# An antibody Fv against a YgiT-type zinc finger protein

A lone tryptophan marks the binding site on this target, a YgiT-type zinc finger protein or one domain of it. Around it lie acidic residues, tyrosines and a glycine-rich loop.

Target sequence: MKIEIEWLHDSYDNCETCGTSYAEGARVYVDGALAVDMSPVAHCLGGAHYSDSDVYSAILKHLGHEVLIRPEPASTQS

Starting heavy and light variable domains: VH: EVKLEESGGGLVQPGGSMKLSCAASGFNISPEKIDWVRQSPEKGLEWVAEIKNKVLEFATNYAESVKGRFTISRDDSRSVVYLQMNNLKPEDTGIYYCTGNNIRYWGQGTTLTVSS VL: DIVLTQSPASLAVSLGQRATISCRASESLKDSRGPRLNWFQQKAGQPPKFLIYAATNLHSGVPARFSGSGSGTDFSLIIHPVEEDDTAVYFCQQHRNLPYTFGGGTKLEIK

Predicted structure:
Amino acid sequence: MKIEIEWLHDSYDNCETCGTSYAEGARVYVDGALAVDMSPVAHCLGGAHYSDSDVYSAILKHLGHEVLIRPEPASTQS
Amino acid sequence: EVKLEESGGGLVQPGGSMKLSCAASGFNISPEKIDWVRQSPEKGLEWVAEIKNKVLEFATNYAESVKGRFTISRDDSRSVVYLQMNNLKPEDTGIYYCTGNNIRYWGQGTTLTVSS
Amino acid sequence: DIVLTQSPASLAVSLGQRATISCRASESLKDSRGPRLNWFQQKAGQPPKFLIYAATNLHSGVPARFSGSGSGTDFSLIIHPVEEDDTAVYFCQQHRNLPYTFGGGTKLEIK
Repeated sequence: MKIEIEWLHDSYDNCETCGTSYAEGARVYVDGALAVDMSPVAHCLGGAHYSDSDVYSAILKHLGHEVLIRPEPASTQS
Repeated sequence: EVKLEESGGGLVQPGGSMKLSCAASGFNISPEKIDWVRQSPEKGLEWVAEIKNKVLEFATNYAESVKGRFTISRDDSRSVVYLQMNNLKPEDTGIYYCTGNNIRYWGQGTTLTVSS
Repeated sequence: DIVLTQSPASLAVSLGQRATISCRASESLKDSRGPRLNWFQQKAGQPPKFLIYAATNLHSGVPARFSGSGSGTDFSLIIHPVEEDDTAVYFCQQHRNLPYTFGGGTKLEIK
């Protein structure tokens, strides 16, 4: 099994209120076939943004896994 | 002009409940991930909760200090995000900001005071 | 949790001079697309205003006298030359891992 992540970026420079905005995302291919489409869309607000963890979680779910975050003991103090 | 506007803050007793609203205007909220961030003199800026878009199945995450007590939800047809806050504690006191564009755009905030 | 430690807590700088604000992360903020660190400015009675993304990139409309630098754990916000309008509290913020966290803030005053 070959997993390929195409990291993507989009920008939008017509926002008079907030200037240029940007968005990040990815496309993921499994054995050459598109498996995850988290293509970013940049706007002032109303864009679509995807973190690295969003992308990795989606890959695992595509492969049939359930992704859960186990509760942790007491939080760290600074 | 695009805008996020919080409402619903006020004074509430410990143990009480409050529901905040974040209304979006001038844009389609559907693709956005919305985060609530709060600010208090004692704890500074504190991320509270996020709700993701439909592509991410509206998944939610919460700060540990509010997990089980707060619920973030959204109504994309009305362009509104909600924060239902139950079993409120004095430590929840602060200014609550609705944020978009991955915490880069902030509304003006609404003040919650939890006091006897 | 990723802890962001800002220093100094407060800073007084003469008009026209350089202000340097430090943010240190308890672990690397770098991912496949760069450092996941933002800087914000907050003036009294206002929400935070976005200044810098990915540690070094100025948000549109931010004056060129603001700049950011940093490696995976050590970051700086630099204001040169400092102007009266720069009186504010400055925050770093990481979005590398949940929970997203903020630095404790640095208050800048013009003396």

Every structure and binding outcome here comes from a model, not from an experiment. Numbering runs sequentially along each chain, without an antibody numbering scheme. Each mutant is built on and compared with the template, the best design so far.

## 1. Heavy Asn28

Glutamate goes in place of heavy Asn28, a CDR-H1 residue that grazes target Gly46. Predicted binding is about the same, and the template stays. Glutamate finds no steady partner, suggesting a peripheral position.

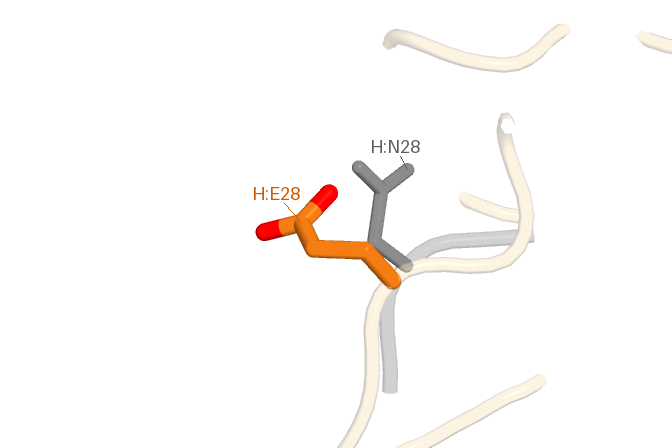
Heavy Asn28 to glutamate, with old side chains gray, new ones orange and target residues blue, though none is close enough to draw here. The close-ups each come from a single predicted structure, whose polar contacts are dashed; the description keeps to bonds found in a majority of the models.

## 2. Light Ser32 and Arg33

In CDR-L1, valine stands in place of light Ser32 and glycine in place of Arg33. Both originals touch target Trp7 and Asp52. The arginine forms salt bridges with Asp52 and Glu24 and hydrogen-bonds to the Gly25 and Tyr50 backbone.

The mutant underperforms in silico. Neither newcomer holds a contact, and the pose shifts, probably because the acidic patch loses a partner.

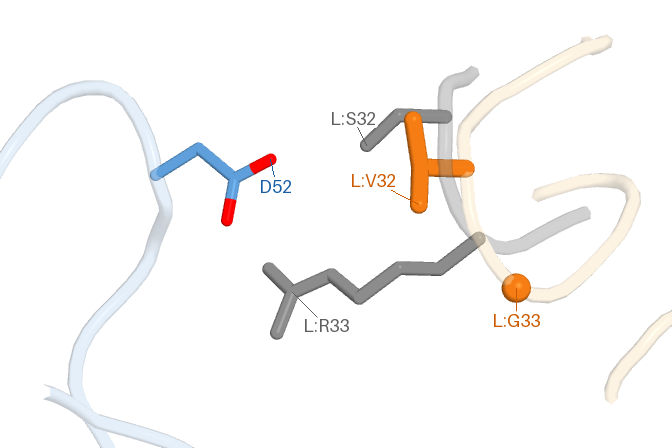
Light Ser32 to valine and Arg33 to glycine near target Asp52, with the old binder laid onto the new pose.

## 3. Light Asp31

Serine goes in place of light Asp31, which lies against the like-charged target Asp52. The model sees little difference, so the template stays. Serine loses the contact, and relief from repulsion may offset the lost packing.

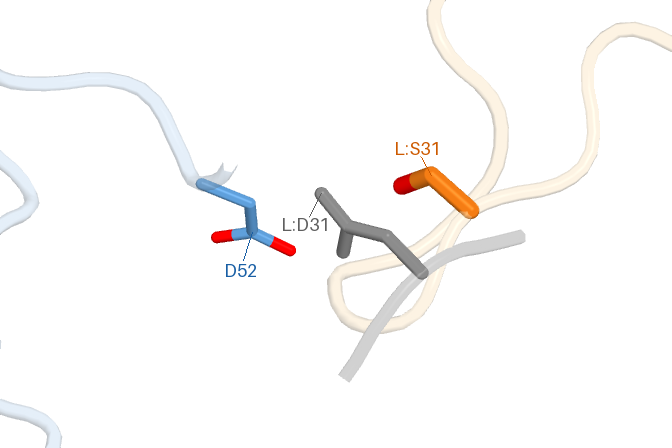
Light Asp31 to serine, beside target Asp52.

## 4. Heavy Glu32 and Glu57

This mutant has tryptophan in place of heavy Glu32 and asparagine in place of heavy Glu57. Glu32, in CDR-H1, hydrogen-bonds to the backbone of target Gly46 and Gly47, while Glu57, in CDR-H2, brushes Lys61.

By the model, it is far less likely to bind, and no reliable pose emerges. Tryptophan cannot accept those hydrogen bonds and may crowd the loop, though either change could contribute.

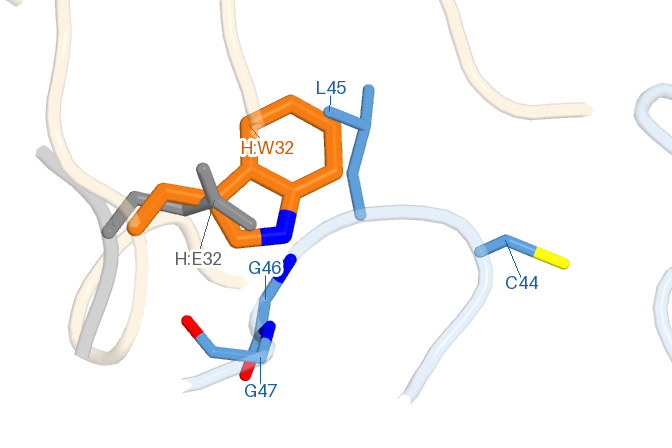
Heavy Glu32 to tryptophan, overlaid on the earlier pose by target Cys44 through Gly47.

## 5. Light Arg33 and Arg36

Isoleucine goes in place of light Arg33 and serine in place of light Arg36, both salt-bridged to target Glu24. Predicted binding is weaker. Isoleucine only skims target His9, and serine holds nothing. Heavy Arg104 takes up Glu24, apparently without making good the loss.

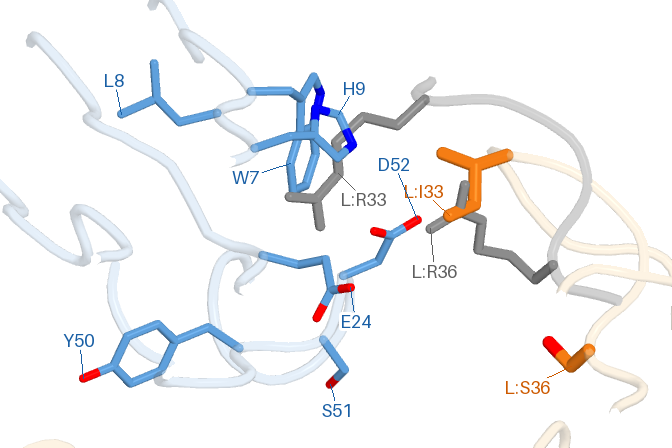
Light Arg33 to isoleucine and Arg36 to serine, near target Trp7, His9, Glu24 and Asp52.

## 6. Heavy Arg104 and light Arg36

Tyrosine stands in place of heavy Arg104, and leucine in place of light Arg36, the partner of target Glu24. Arg104, in CDR-H3, rests against target Tyr22 and hydrogen-bonds to its backbone.

In silico, the pair underperforms. Neither replacement engages the target, and either lost contact could be responsible.

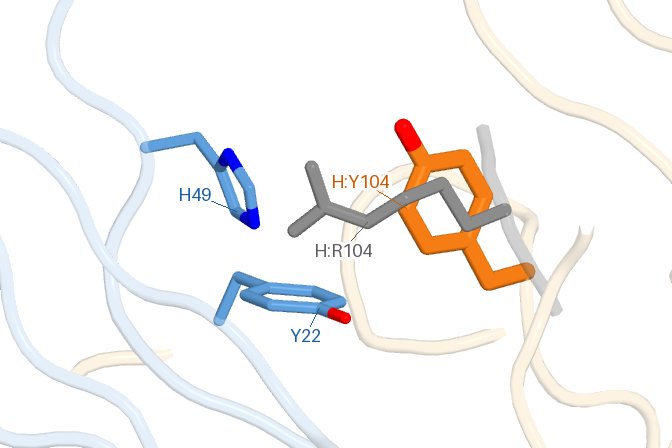
Heavy Arg104 to tyrosine, with target Tyr22 and His49.

## 7. Heavy Asn101 and light Arg36

Leucine goes in place of both heavy Asn101 and light Arg36. The CDR-H3 asparagine lightly touches target Ser21, Tyr22 and His43 through Leu45, while the arginine pairs with Glu24.

The model rates this mutant less likely to bind and cannot place it confidently. Losing the salt bridge is one plausible cause.

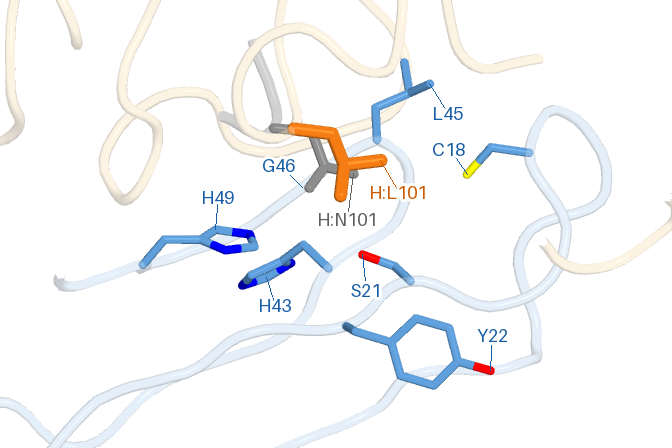
Heavy Asn101 to leucine, among target Ser21, Tyr22, His43 and Leu45.

## 8. Heavy Leu56 and light Arg33

Here lysine is in place of heavy Leu56, which packs from CDR-H2 against target Tyr50 and Asp54. Threonine is in place of light Arg33, the partner of Glu24 and Asp52.

Predicted binding is far weaker, with no dependable pose. Disturbing two parts of the interface together may explain the size of the drop.

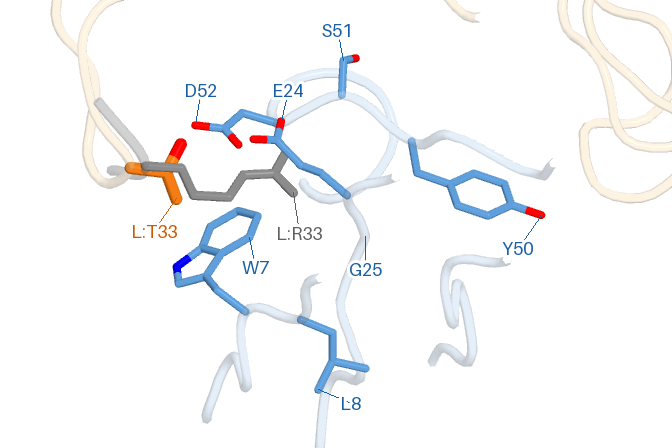
Light Arg33 to threonine, overlaid on the earlier pose near target Trp7, Glu24 and Asp52.

## 9. Heavy Val55 and light Gly34

Phenylalanine goes in place of heavy Val55, which leans from CDR-H2 on target Met38 and Tyr50. Alanine goes in place of light Gly34, which has no steady contact.

The mutant outperforms the template in silico and succeeds it. Phenylalanine keeps both partners and may cover their hydrophobic surface more fully. Alanine stays off the target but could stiffen CDR-L1, so neither earns sole credit.

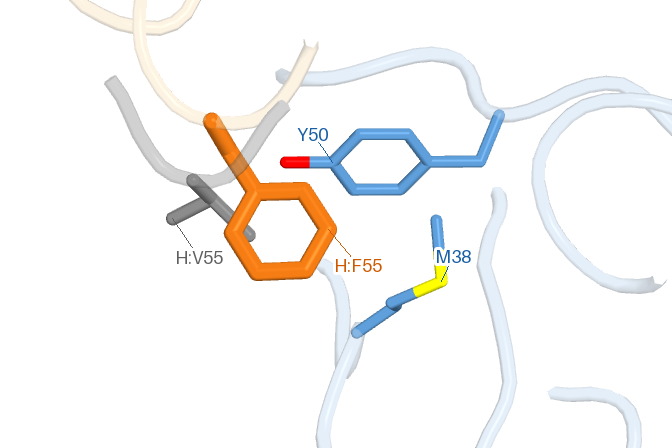
Heavy Val55 to phenylalanine, against target Met38 and Tyr50.

## 10. Light Arg33

Lysine goes in place of light Arg33, which now contacts target Trp7, Glu24, Asp52 and the Tyr50 backbone. Predicted binding weakens. Lysine keeps all but the Asp52 bridge. Charge alone seems insufficient, since one amino group cannot span as many partners as arginine's broad guanidinium.

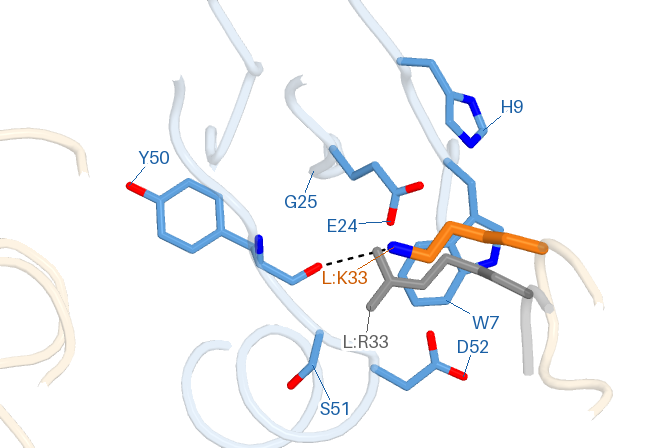
Light Arg33 to lysine, among target Trp7, Glu24, Tyr50 and Asp52.

## 11. Heavy Phe27 and light Ser32

Leucine stands in place of heavy Phe27, which rests on target Leu45. Alanine stands in place of light Ser32, which hydrogen-bonds to Asp52 through side chain and backbone.

The two designs are about level in silico, and the template stays. Leucine still meets Leu45, while alanine keeps the backbone bond and touches Trp7. The serine hydroxyl looks dispensable.

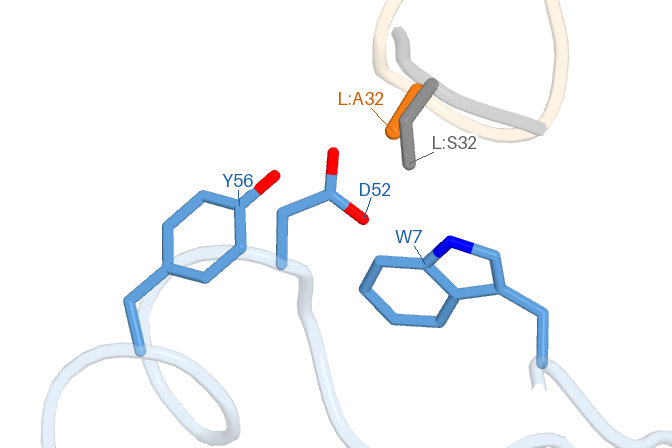
Light Ser32 to alanine, near target Trp7, Asp52 and Tyr56.

## 12. Heavy Asn102 and light Arg36

Leucine goes in place of heavy Asn102, a CDR-H3 neighbor of target His49, and lysine in place of light Arg36, which bridges to Glu24.

This mutant is less likely to bind, by the model. Leucine still packs against His49, but lysine hardly reaches Glu24. The lost bridge is a likely cause, though not an isolated one.

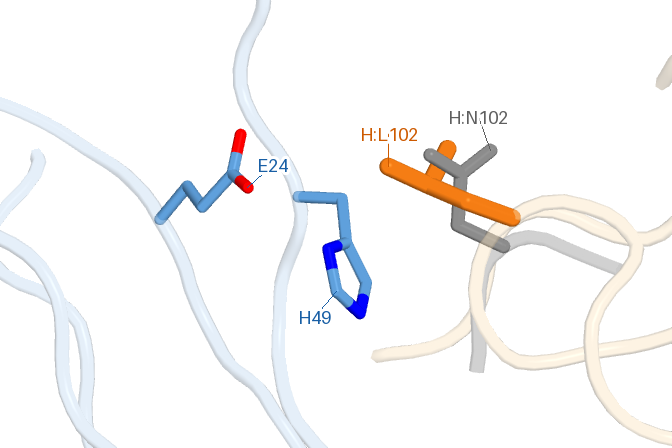
Heavy Asn102 to leucine, with target Glu24 and His49.

## 13. Light Arg33 and Ser60

Tryptophan is in place of light Arg33, at the acidic patch, and asparagine in place of light Ser60. That CDR-L2 serine hydrogen-bonds to the side chain and backbone of target Thr20.

The combination underperforms in silico. Tryptophan turns to target His9, abandoning both salt bridges, and asparagine loses the bond to Thr20's backbone. An aromatic ring appears a poor substitute for the charge.

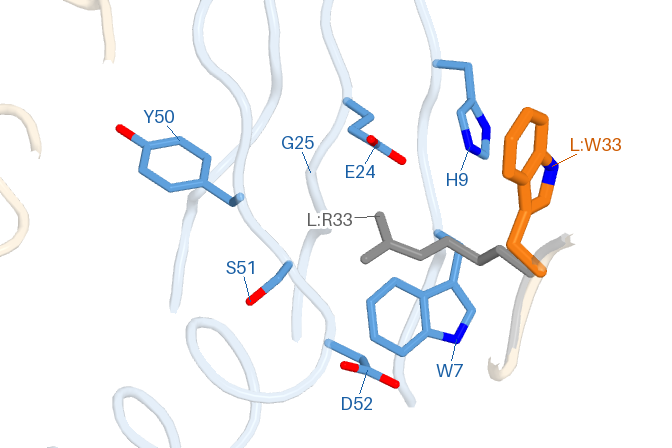
Light Arg33 to tryptophan, near target Trp7, His9, Glu24 and Asp52.

## 14. Heavy Tyr105 and light Arg33

Aspartate goes in place of heavy Tyr105, a CDR-H3 residue lying on target Thr17 and Leu45. Lysine goes in place of light Arg33, between Glu24 and Asp52.

Weaker binding is predicted. Aspartate retains only Leu45, a poor match for its charge. Lysine makes both bridges this time but misses the Tyr50 backbone, again falling short of arginine's full network.

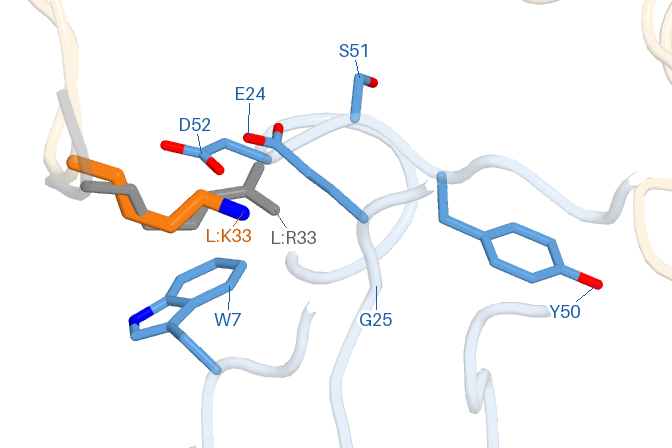
Light Arg33 to lysine, with target Trp7, Glu24, Tyr50 and Asp52.

## 15. Light His95 and Leu98

In CDR-L3, aspartate stands in place of light His95 and threonine in place of Leu98. Neither original steadily touches the target.

The model finds this mutant more likely to bind, and it becomes the template. Aspartate just grazes target His49 and threonine remains clear, so the contacts do not explain the gain.

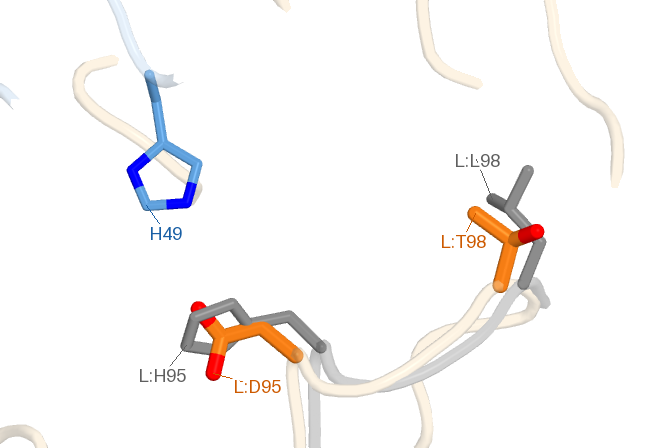
Light His95 to aspartate and Leu98 to threonine, with target His49.

## 16. Heavy Glu32

Aspartate goes in place of heavy Glu32, which lies along target Gly46 and Gly47 and hydrogen-bonds to the latter's backbone. Predicted binding is stronger, and the change is carried forward.

Aspartate keeps these contacts and adds a hydrogen bond to His43, which glutamate makes in only some designs. Heavy Phe27 also reaches His43, and heavy Asn101 settles on Leu45. The shorter acid probably seats this loop more snugly.

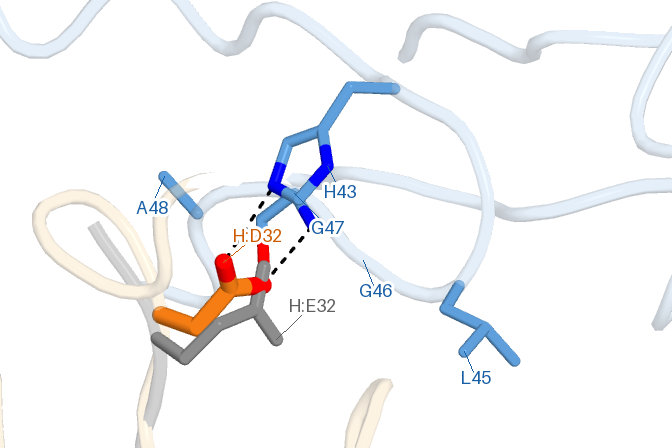
Heavy Glu32 to aspartate, beside target His43, Gly46 and Gly47.

## 17. Light His59

Phenylalanine goes in place of light His59. This CDR-L2 histidine packs against target Thr20 and Tyr22 and hydrogen-bonds to Tyr22 and the Cys18 backbone.

The mutant underperforms in silico, and the template stays. Phenylalanine preserves the packing but loses both hydrogen bonds, suggesting that the ring nitrogens matter.

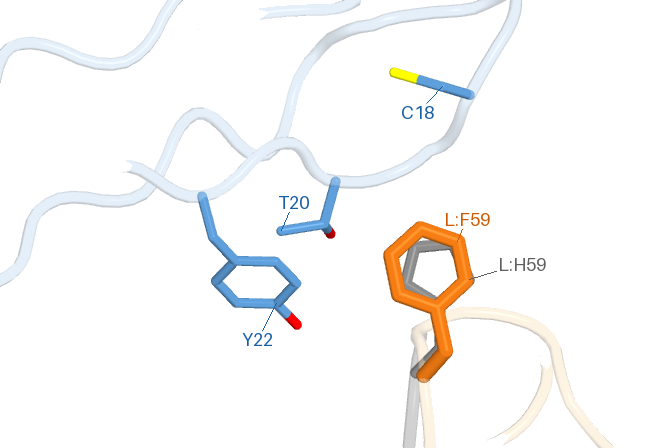
Light His59 to phenylalanine, by target Cys18, Thr20 and Tyr22.

## What this target wants

The best design is mutant 16, carrying heavy Asp32 and Phe55 with light Ala34, Asp95 and Thr98. It far outperforms the start in silico, with a confidently modelled interface.

Final sequences: VH: EVKLEESGGGLVQPGGSMKLSCAASGFNISPDKIDWVRQSPEKGLEWVAEIKNKFLEFATNYAESVKGRFTISRDDSRSVVYLQMNNLKPEDTGIYYCTGNNIRYWGQGTTLTVSS VL: DIVLTQSPASLAVSLGQRATISCRASESLKDSRAPRLNWFQQKAGQPPKFLIYAATNLHSGVPARFSGSGSGTDFSLIIHPVEEDDTAVYFCQQDRNTPYTFGGGTKLEIK

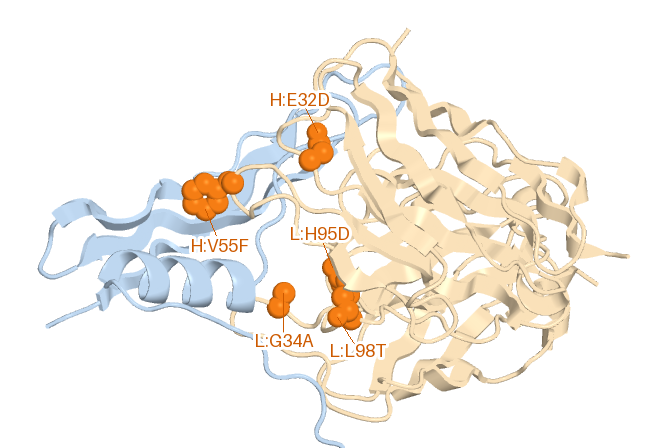
The final complex, with the target pale blue, the binder pale orange and changed side chains as orange spheres.

The predictions favor arginine at light 33, lying on target Trp7 and bridging Glu24 and Asp52. They also favor arginine at light 36, although it is never changed alone. Heavy 32 suits a short acid facing the target's His43–Gly47 loop, and light 59 suits a hydrogen-bonding ring beside Cys18 and Tyr22.

Hydrophobic side chains fit at heavy 55 and 56, over target Tyr50, and at heavy 27 and 105, over Leu45, though the evidence comes from paired changes. Heavy 28 and light 31 tolerate the substitutions tried.

By the model, a designer should avoid replacing the CDR-L1 arginines, even with lysine, stripping the polarity from light 59, and probably adding bulk at heavy 32.